# Substitutions in a nanobody against a putative polyhydroxyalkanoic acid system protein

The starting design was a nanobody (VHH) whose three CDR loops sat across a helix and a neighboring strand of its target, a putative polyhydroxyalkanoic acid system protein (PHA_gran_rgn) from Thermotogae. All structures and outcomes here were predicted by a model, and none was tested experimentally.

Target sequence: MKELRVHVVHKLGLSEARRRLEEKMGELMEQYEGKFTLESTWKDNTLLFKLAAMGVKTEGTLEIKDTTVTLSGTVPLVAIAFKKRIEESIKRDLEEILRV

Starting nanobody: QVQLQESGGGLVQAGGSLRLSCAASERTLNIQAFGWFRQGPGKEREFAAAIFGFGGRTYYADSVKGRFTISRDNDKNTVYLQMNSLKPDDTAVYYCAAAERYISGKYYRPSLYDYWGQGTQVTVSS

Computed backbone of the complex, before any changes:
């Protein structure tokens, strides 16, 4: 119940998918500079991350493969009622980023 | 294990330019930041510039902003520091560093960086 999971299929291959996702992350970090903190490390092609914003902390993984991308993370208790809406929004965004 | 090797240091007149190179021993896909630090005579090591894996964003110390440019060539596993309008105060040993961790707001700290080169001397004469 506290976990969010979004799975997207794509046709880009691992390298291009990772490139696009890294570019998008850079754009978001610039757009929201000073409004959140991010800690992350790569383990192979999975990004392990911890994100903190507005007193809320979440952590998860972004797994990148040749034909799929899977985002897993924690949903704060105050946001559980919006979990499905959040997942749908993230899925839509990922599908747009990963579109051929 | 990433090994870093700097090159391109030397003696230059004030107002001149140098380009430093930092060659990485292997692919750097898991490196989230490269940084250039410098240590002048009798001073502590200080941050000069960083380039970030997410979108290639760059950061500079105020003392070098507008004069130095950090860049990265992933195909060559090499990071560069273009240094223009050099001043005698830029005299230092310059170190390349790499970090596998990203932590917001911490890229200017030496303690974030896991791998360090041996340094290359830059001397700016008046």

Numbering is sequential along each chain, not by an antibody scheme. In CDR3, Tyr102 and Ser104 paired their backbones with Ser40 and Leu38 of the target strand. In CDR2, Phe54 lay against target Glu22, Met25 and Met29 on the helix and reached Leu47. In CDR1, Asn30 and Gln32 rested on target Trp42. Each step modified the template, meaning the best design so far.

## Step 1: Glu100Leu

Glu100 in CDR3 only grazed target Ser40, Thr41 and Trp42. The calculation was indifferent to leucine, so the template stayed. Leu100 hydrogen-bonded to target Thr41 through its backbone, which suggested little role for the side chain.

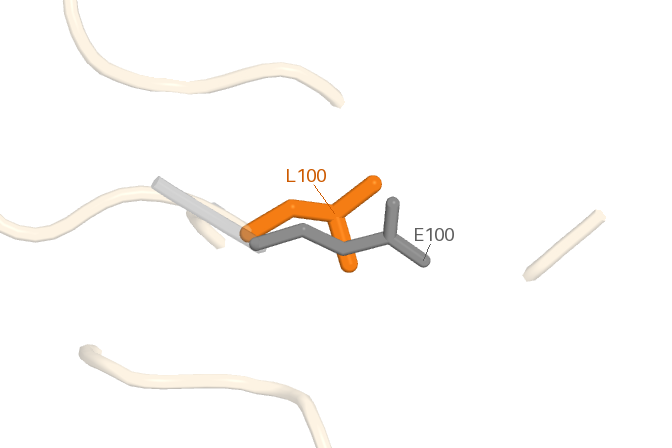
Glu100Leu, with the old side chain gray and the new one orange; target residues, blue in other close-ups, were too distant to draw. Here and below, any dashes link polar atoms that lie close in one sampled model; a bond that most other predictions lack is treated as absent in the text.

## Step 2: Gln32Ser, Phe54Met, Arg101Tyr and Tyr102Asn

Gln32 hydrogen-bonded to target Ser40, Phe54 lay against the helix, Arg101 touched target Thr41, and Tyr102 covered target Met29 and Leu38. The combination was strongly disfavored by the calculation. No reliable pose emerged. Removing two aromatic rings from a hydrophobic patch may have contributed, but no substitution was isolated.

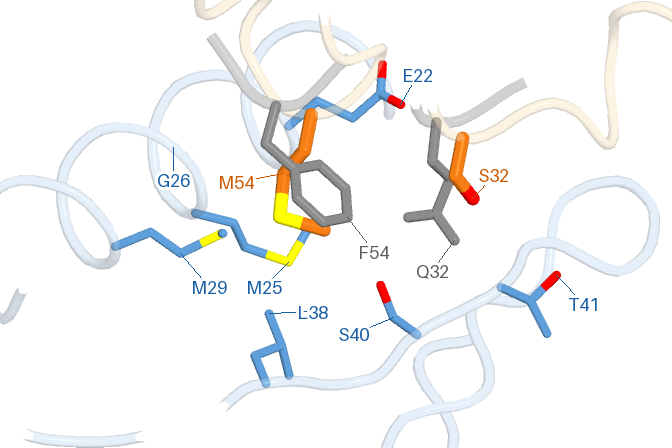
Phe54Met and Gln32Ser near target Glu22, Met25, Met29 and Ser40.

## Step 3: Leu29Tyr, Gly53Arg, Arg57Lys and Ile103Val

The Leu29 backbone bonded to target Arg18, Gly53 brushed target Glu22, and Arg57 and Ile103 rested on target Met29 and Glu39, respectively. The calculation disfavored this set. Tyr29 and Val103 preserved their contacts, while Arg53, Lys57 and Arg101 formed salt bridges with target Glu22, Glu30 and Glu39. However, Arg53 also approached target Arg18, and repulsion between these positive charges may have outweighed the gains.

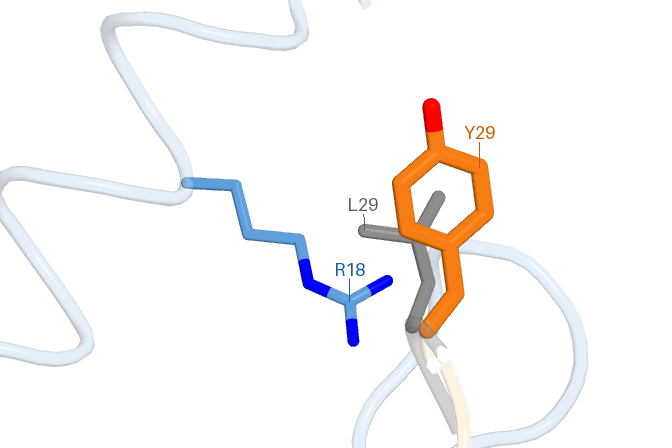
Leu29Tyr beside target Arg18.

## Step 4: Phe54Trp and Gly55Ser

Phe54 reached target Leu47, and Gly55 shared a backbone hydrogen bond with target Glu22. This pair was disfavored. Trp54 held the helix but touched target Leu38 instead of Leu47, while Ser55 lost the backbone bond and leaned on target Gly26. Either enlargement could have disturbed the close fit of CDR2.

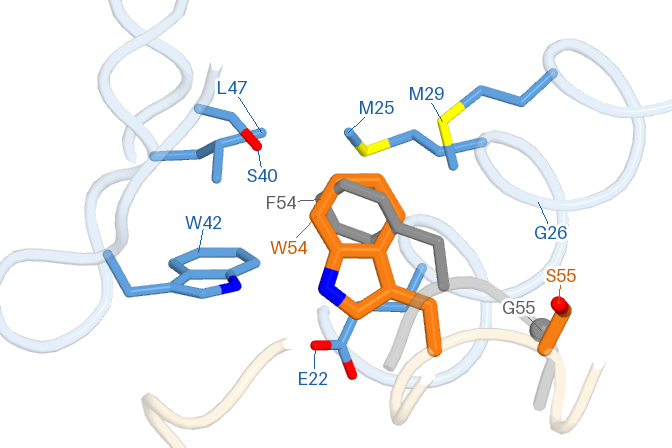
Phe54Trp and Gly55Ser with target Glu22, Met25, Gly26, Met29 and Leu47.

## Step 5: Phe52Ala and Arg57His

Both original CDR2 residues lay against target Met29. Replacing them was disfavored by the calculation. Ala52 made no stable contact, His57 touched target Glu30, and Ser104 lost its packing against target Thr37. Reduced cover for the hydrophobic methionine was a plausible cost.

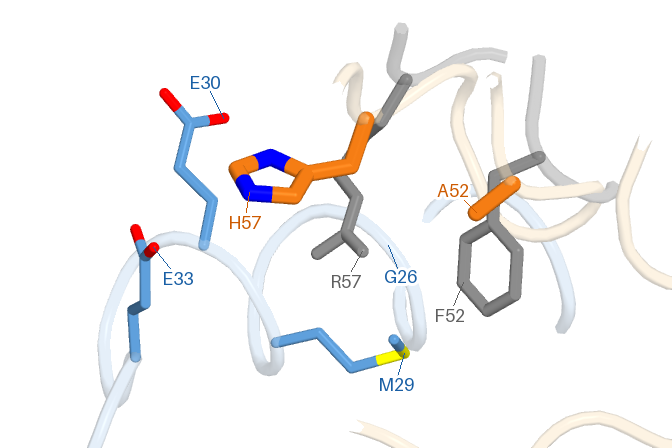
Arg57His and Phe52Ala near target Gly26, Met29, Glu30 and Glu33.

## Step 6: Phe54Val and Ser104Met

Phe54 engaged the target helix, while Ser104 hydrogen-bonded to the backbone of target Leu38. The calculation strongly disfavored the variant and could not place it reliably. Valine is much shorter than phenylalanine and methionine lacks a hydroxyl, so the helix and strand contacts may both have suffered.

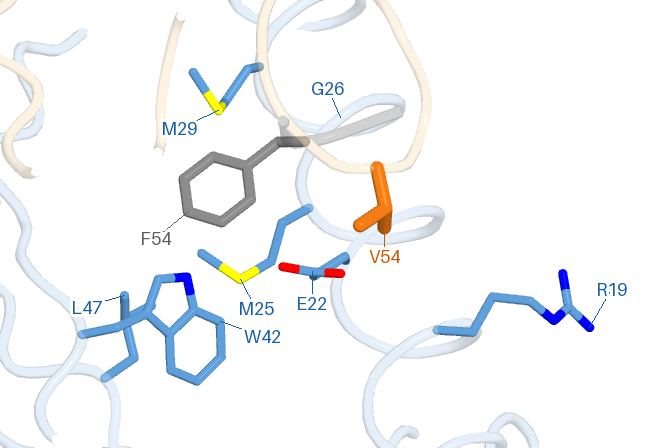
Phe54Val laid onto the template's pose, near target Glu22, Met25, Met29 and Leu47.

## Step 7: Gln32Phe

Gln32 hydrogen-bonded to both the backbone and side chain of target Ser40 and touched Trp42. Phenylalanine was disfavored here. Its ring contacted target Ser40, Thr41, Trp42 and Leu47, and Arg57 gained bonds to target Gly26 and Glu30. The wider packing apparently did not make up for covering the serine while removing its polar partner.

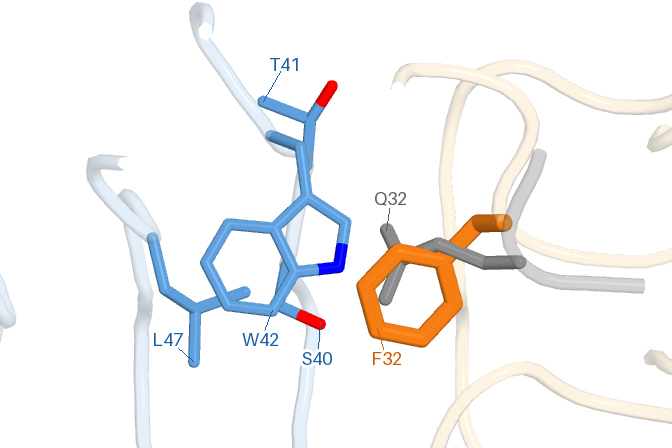
Gln32Phe among target Ser40, Thr41, Trp42 and Leu47.

## Step 8: Ser104Thr

Ser104 in CDR3 touched target Thr37 and hydrogen-bonded to target Leu38. The calculation favored threonine, and this variant became the template. Thr104 kept all those contacts, and Arg57 gained a salt bridge with target Glu30. Threonine retains the hydroxyl and suits an extended backbone, so it may have steadied the strand pairing.

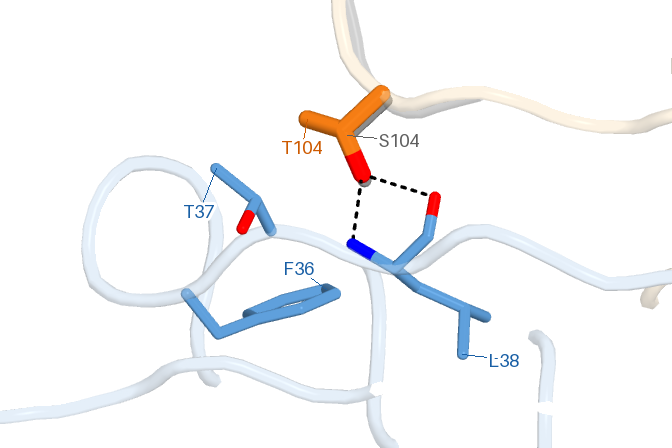
Ser104Thr alongside target Phe36, Thr37 and Leu38.

## Step 9: Leu29Met, Phe54Leu, Gly55Lys and Ile103Leu

Leu29 bonded through its backbone to target Arg18, Phe54 pressed against the helix, Gly55 now only skimmed it, and Ile103 touched target Glu39. Together the substitutions were heavily disfavored. The pose was too uncertain to interpret, although losing the ring at 54 and crowding position 55 were both possible causes.

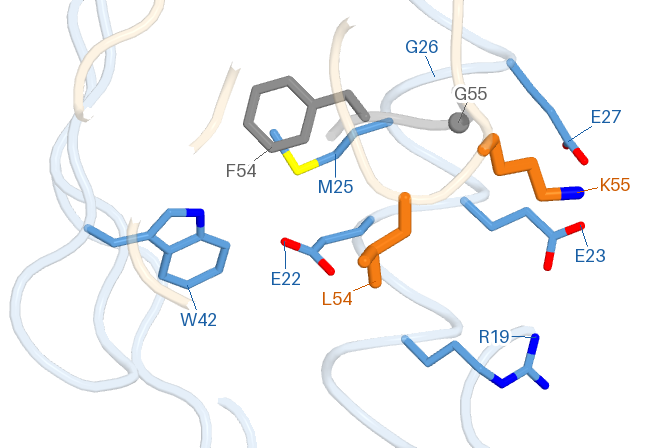
Phe54Leu and Gly55Lys laid onto the template's pose, near target Glu22, Glu23, Met25 and Gly26.

## Step 10: Phe54Tyr

Phe54 contacted target Glu22, Met25, Met29 and Leu47. Adding a hydroxyl to its ring was disfavored by the calculation. Tyr54 kept the helix contacts and hydrogen-bonded to target Ser40 but lost Leu47, and Arg101 left target Thr41. Because Gln32 already bonded to that serine, the two polar side chains may have competed.

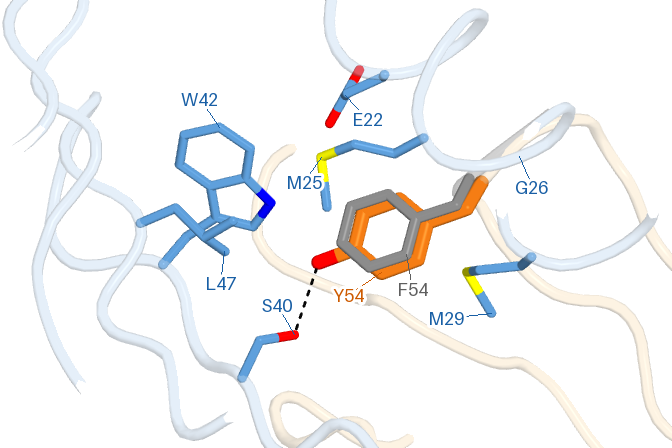
Phe54Tyr with target Glu22, Met25, Met29, Ser40 and Leu47.

## Step 11: Gly53Ser

Gly53 in CDR2 made only glancing contact with target Glu22. Serine was neither favored nor disfavored, and the template was retained. Ser53 remained just as peripheral, while Arg57 traded its salt bridge with target Glu30 for contact with Met29. There seemed to be room for a small side chain.

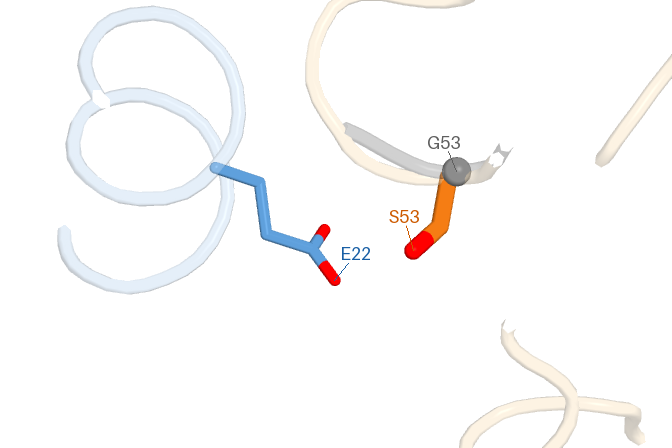
Gly53Ser beside target Glu22.

## Step 12: Gln32Met, Gly53Ser, Phe54Tyr and Glu100Leu

Gln32 bonded to target Ser40 and Phe54 lay on the helix, while Gly53 and Glu100 scarcely met the target. The calculation favored the combination, and all four substitutions entered the template.

Met32 lay against target Ser40, Thr41 and Trp42 without hydrogen bonding, and Tyr54 supplied the bond to that serine. Ser53 stayed peripheral, and Leu100 made a backbone bond to target Thr41 as Arg101 lost contact with it. Since tyrosine alone had been disfavored, methionine may have relieved competition for the serine. That remained an inference, because Gln32Met was never tried alone or with only Phe54Tyr.

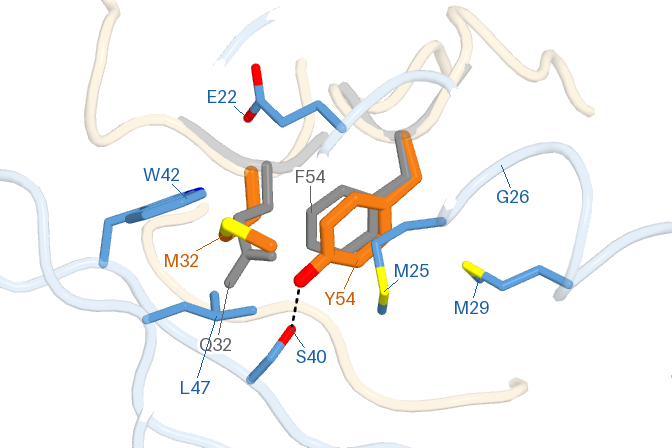
Phe54Tyr and Gln32Met around target Met25, Met29, Ser40 and Trp42.

## Step 13: Gly55Asp

In this template, Gly55 shared a backbone hydrogen bond with target Glu22. Aspartate was strongly disfavored by the calculation. Asp55 lost that bond and pressed on target Gly26, which Arg57 no longer touched. As with Ser55 earlier, a side chain probably obstructed the close approach, and a negative charge near target Glu22 and Glu23 may have added repulsion.

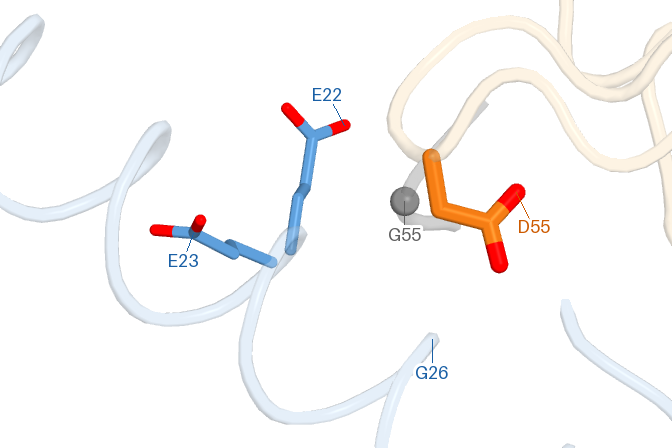
Gly55Asp near target Glu22, Glu23 and Gly26.

## Step 14: Phe52Ile and Tyr102Ser

Phe52 by now had no stable target contact, whereas Tyr102 touched target Met29 and Leu38 and paired with the Ser40 backbone. This pair was favored and carried into the template. Ile52 contacted target Met29, and Ser102 kept the backbone bond. Arg101 gained a salt bridge with target Glu39, while Arg57 lost one with target Glu33. Isoleucine may have taken over the cover of the methionine, making the ring at 102 dispensable, but the two effects were not separated.

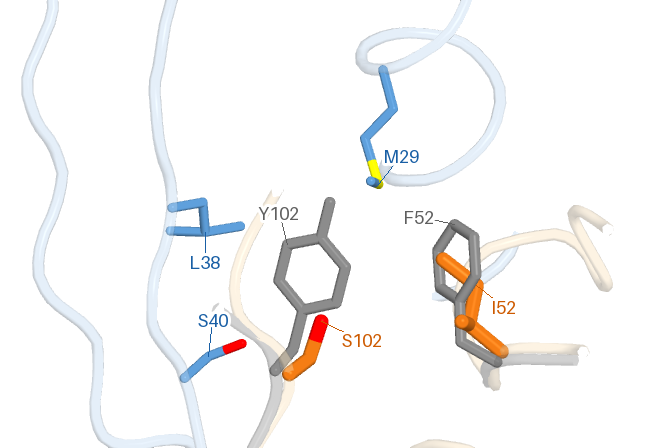
Tyr102Ser and Phe52Ile with target Met29, Leu38 and Ser40.

## Step 15: Tyr54Asp

Tyr54 lay against target Glu22, Met25, Met29 and Leu38 and bonded to Ser40. The calculation disfavored aspartate by a wide margin and gave no dependable pose. A short, charged side chain was probably a poor match for this largely hydrophobic site bordered by a glutamate.

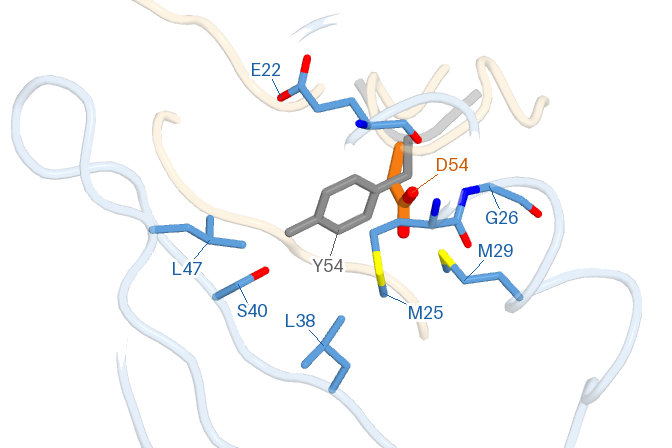
Tyr54Asp laid onto the template's pose, among target Glu22, Met25, Met29, Leu38 and Ser40.

## Step 16: Leu29Gln, Arg57Gly, Arg101Ile and Ser102Lys

Leu29 and Ser102 made backbone bonds to target Arg18 and Ser40, while Arg57 and Arg101 formed salt bridges with target Glu30 and Glu39. The set was strongly disfavored. The nanobody could not be placed with confidence, perhaps because both salt bridges were removed, although the other substitutions could also have contributed.

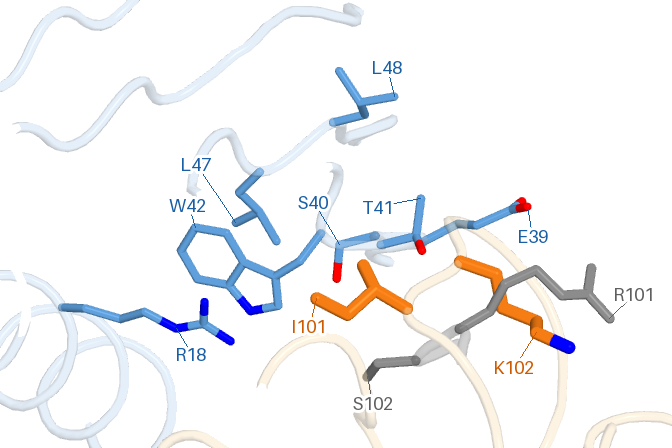
Arg101Ile and Ser102Lys laid onto the template's pose, near target Glu39, Ser40, Thr41 and Trp42.

## Step 17: Ser53Thr and Tyr54Phe

Ser53 brushed target Glu22, and Tyr54 linked the helix to target Ser40. This variant was heavily disfavored by the calculation, with no reliable pose. Phenylalanine had served alongside Gln32, but with Met32 neither position offered the serine a good hydrogen-bond partner. Crowding by the branched Thr53 was another possible cause.

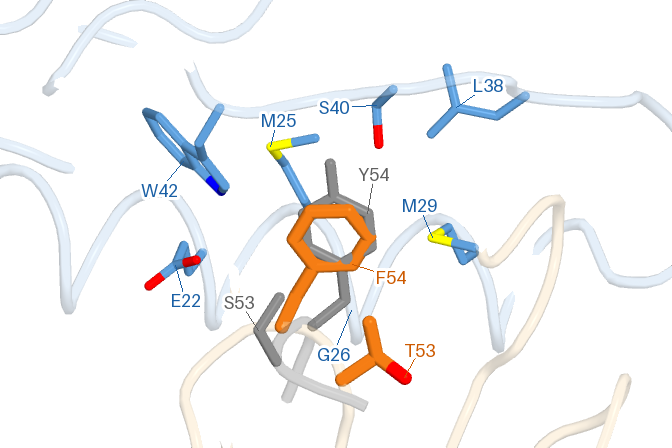
Tyr54Phe and Ser53Thr near target Glu22, Met25, Met29 and Ser40.

## The resulting design

The best design was the template from step 14, which the calculation strongly favored over the start and modelled with a confident interface. It carried Gln32Met, Phe52Ile, Gly53Ser, Phe54Tyr, Glu100Leu, Tyr102Ser and Ser104Thr.

Final nanobody: QVQLQESGGGLVQAGGSLRLSCAASERTLNIMAFGWFRQGPGKEREFAAAIISYGGRTYYADSVKGRFTISRDNDKNTVYLQMNSLKPDDTAVYYCAAALRSITGKYYRPSLYDYWGQGTQVTVSS

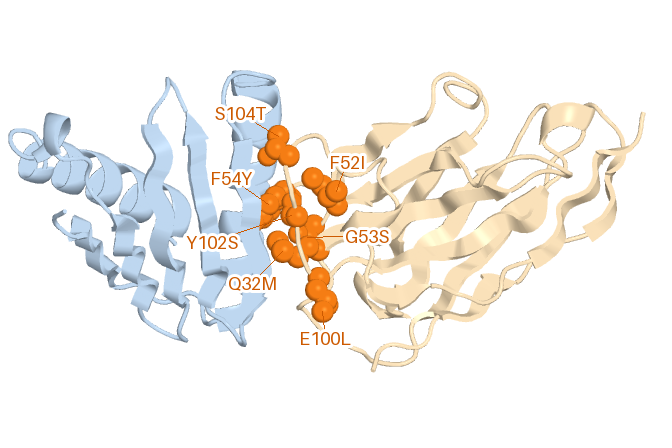
The whole final complex, with the target pale blue, the binder pale orange and side chains that differ from the start as orange spheres.

## What this target wants from a binder

The predictions favored an aromatic ring at binder position 54 against target Met25 and Met29, apparently with a single side-chain partner for target Ser40. Gln32 with Phe54 provided this arrangement, as did Met32 with Tyr54 in the best design. They also favored glycine at 55, whose backbone could reach target Glu22, and tolerated glycine or serine at 53.

Along the target strand, the preferred design paired backbones through binder positions 102 and 104. Threonine was favored over serine at 104, and a small residue sufficed at 102 when Ile52 covered target Met29. Binder Arg57 and Arg101 complemented target Glu30 and Glu39, although extra salt bridges did not guarantee improvement.

The predictions argued against aspartate at binder position 54 or 55, and against leaving target Ser40 without a polar side-chain partner. Every variant lacking a ring at 54 was strongly disfavored, though most carried other substitutions too.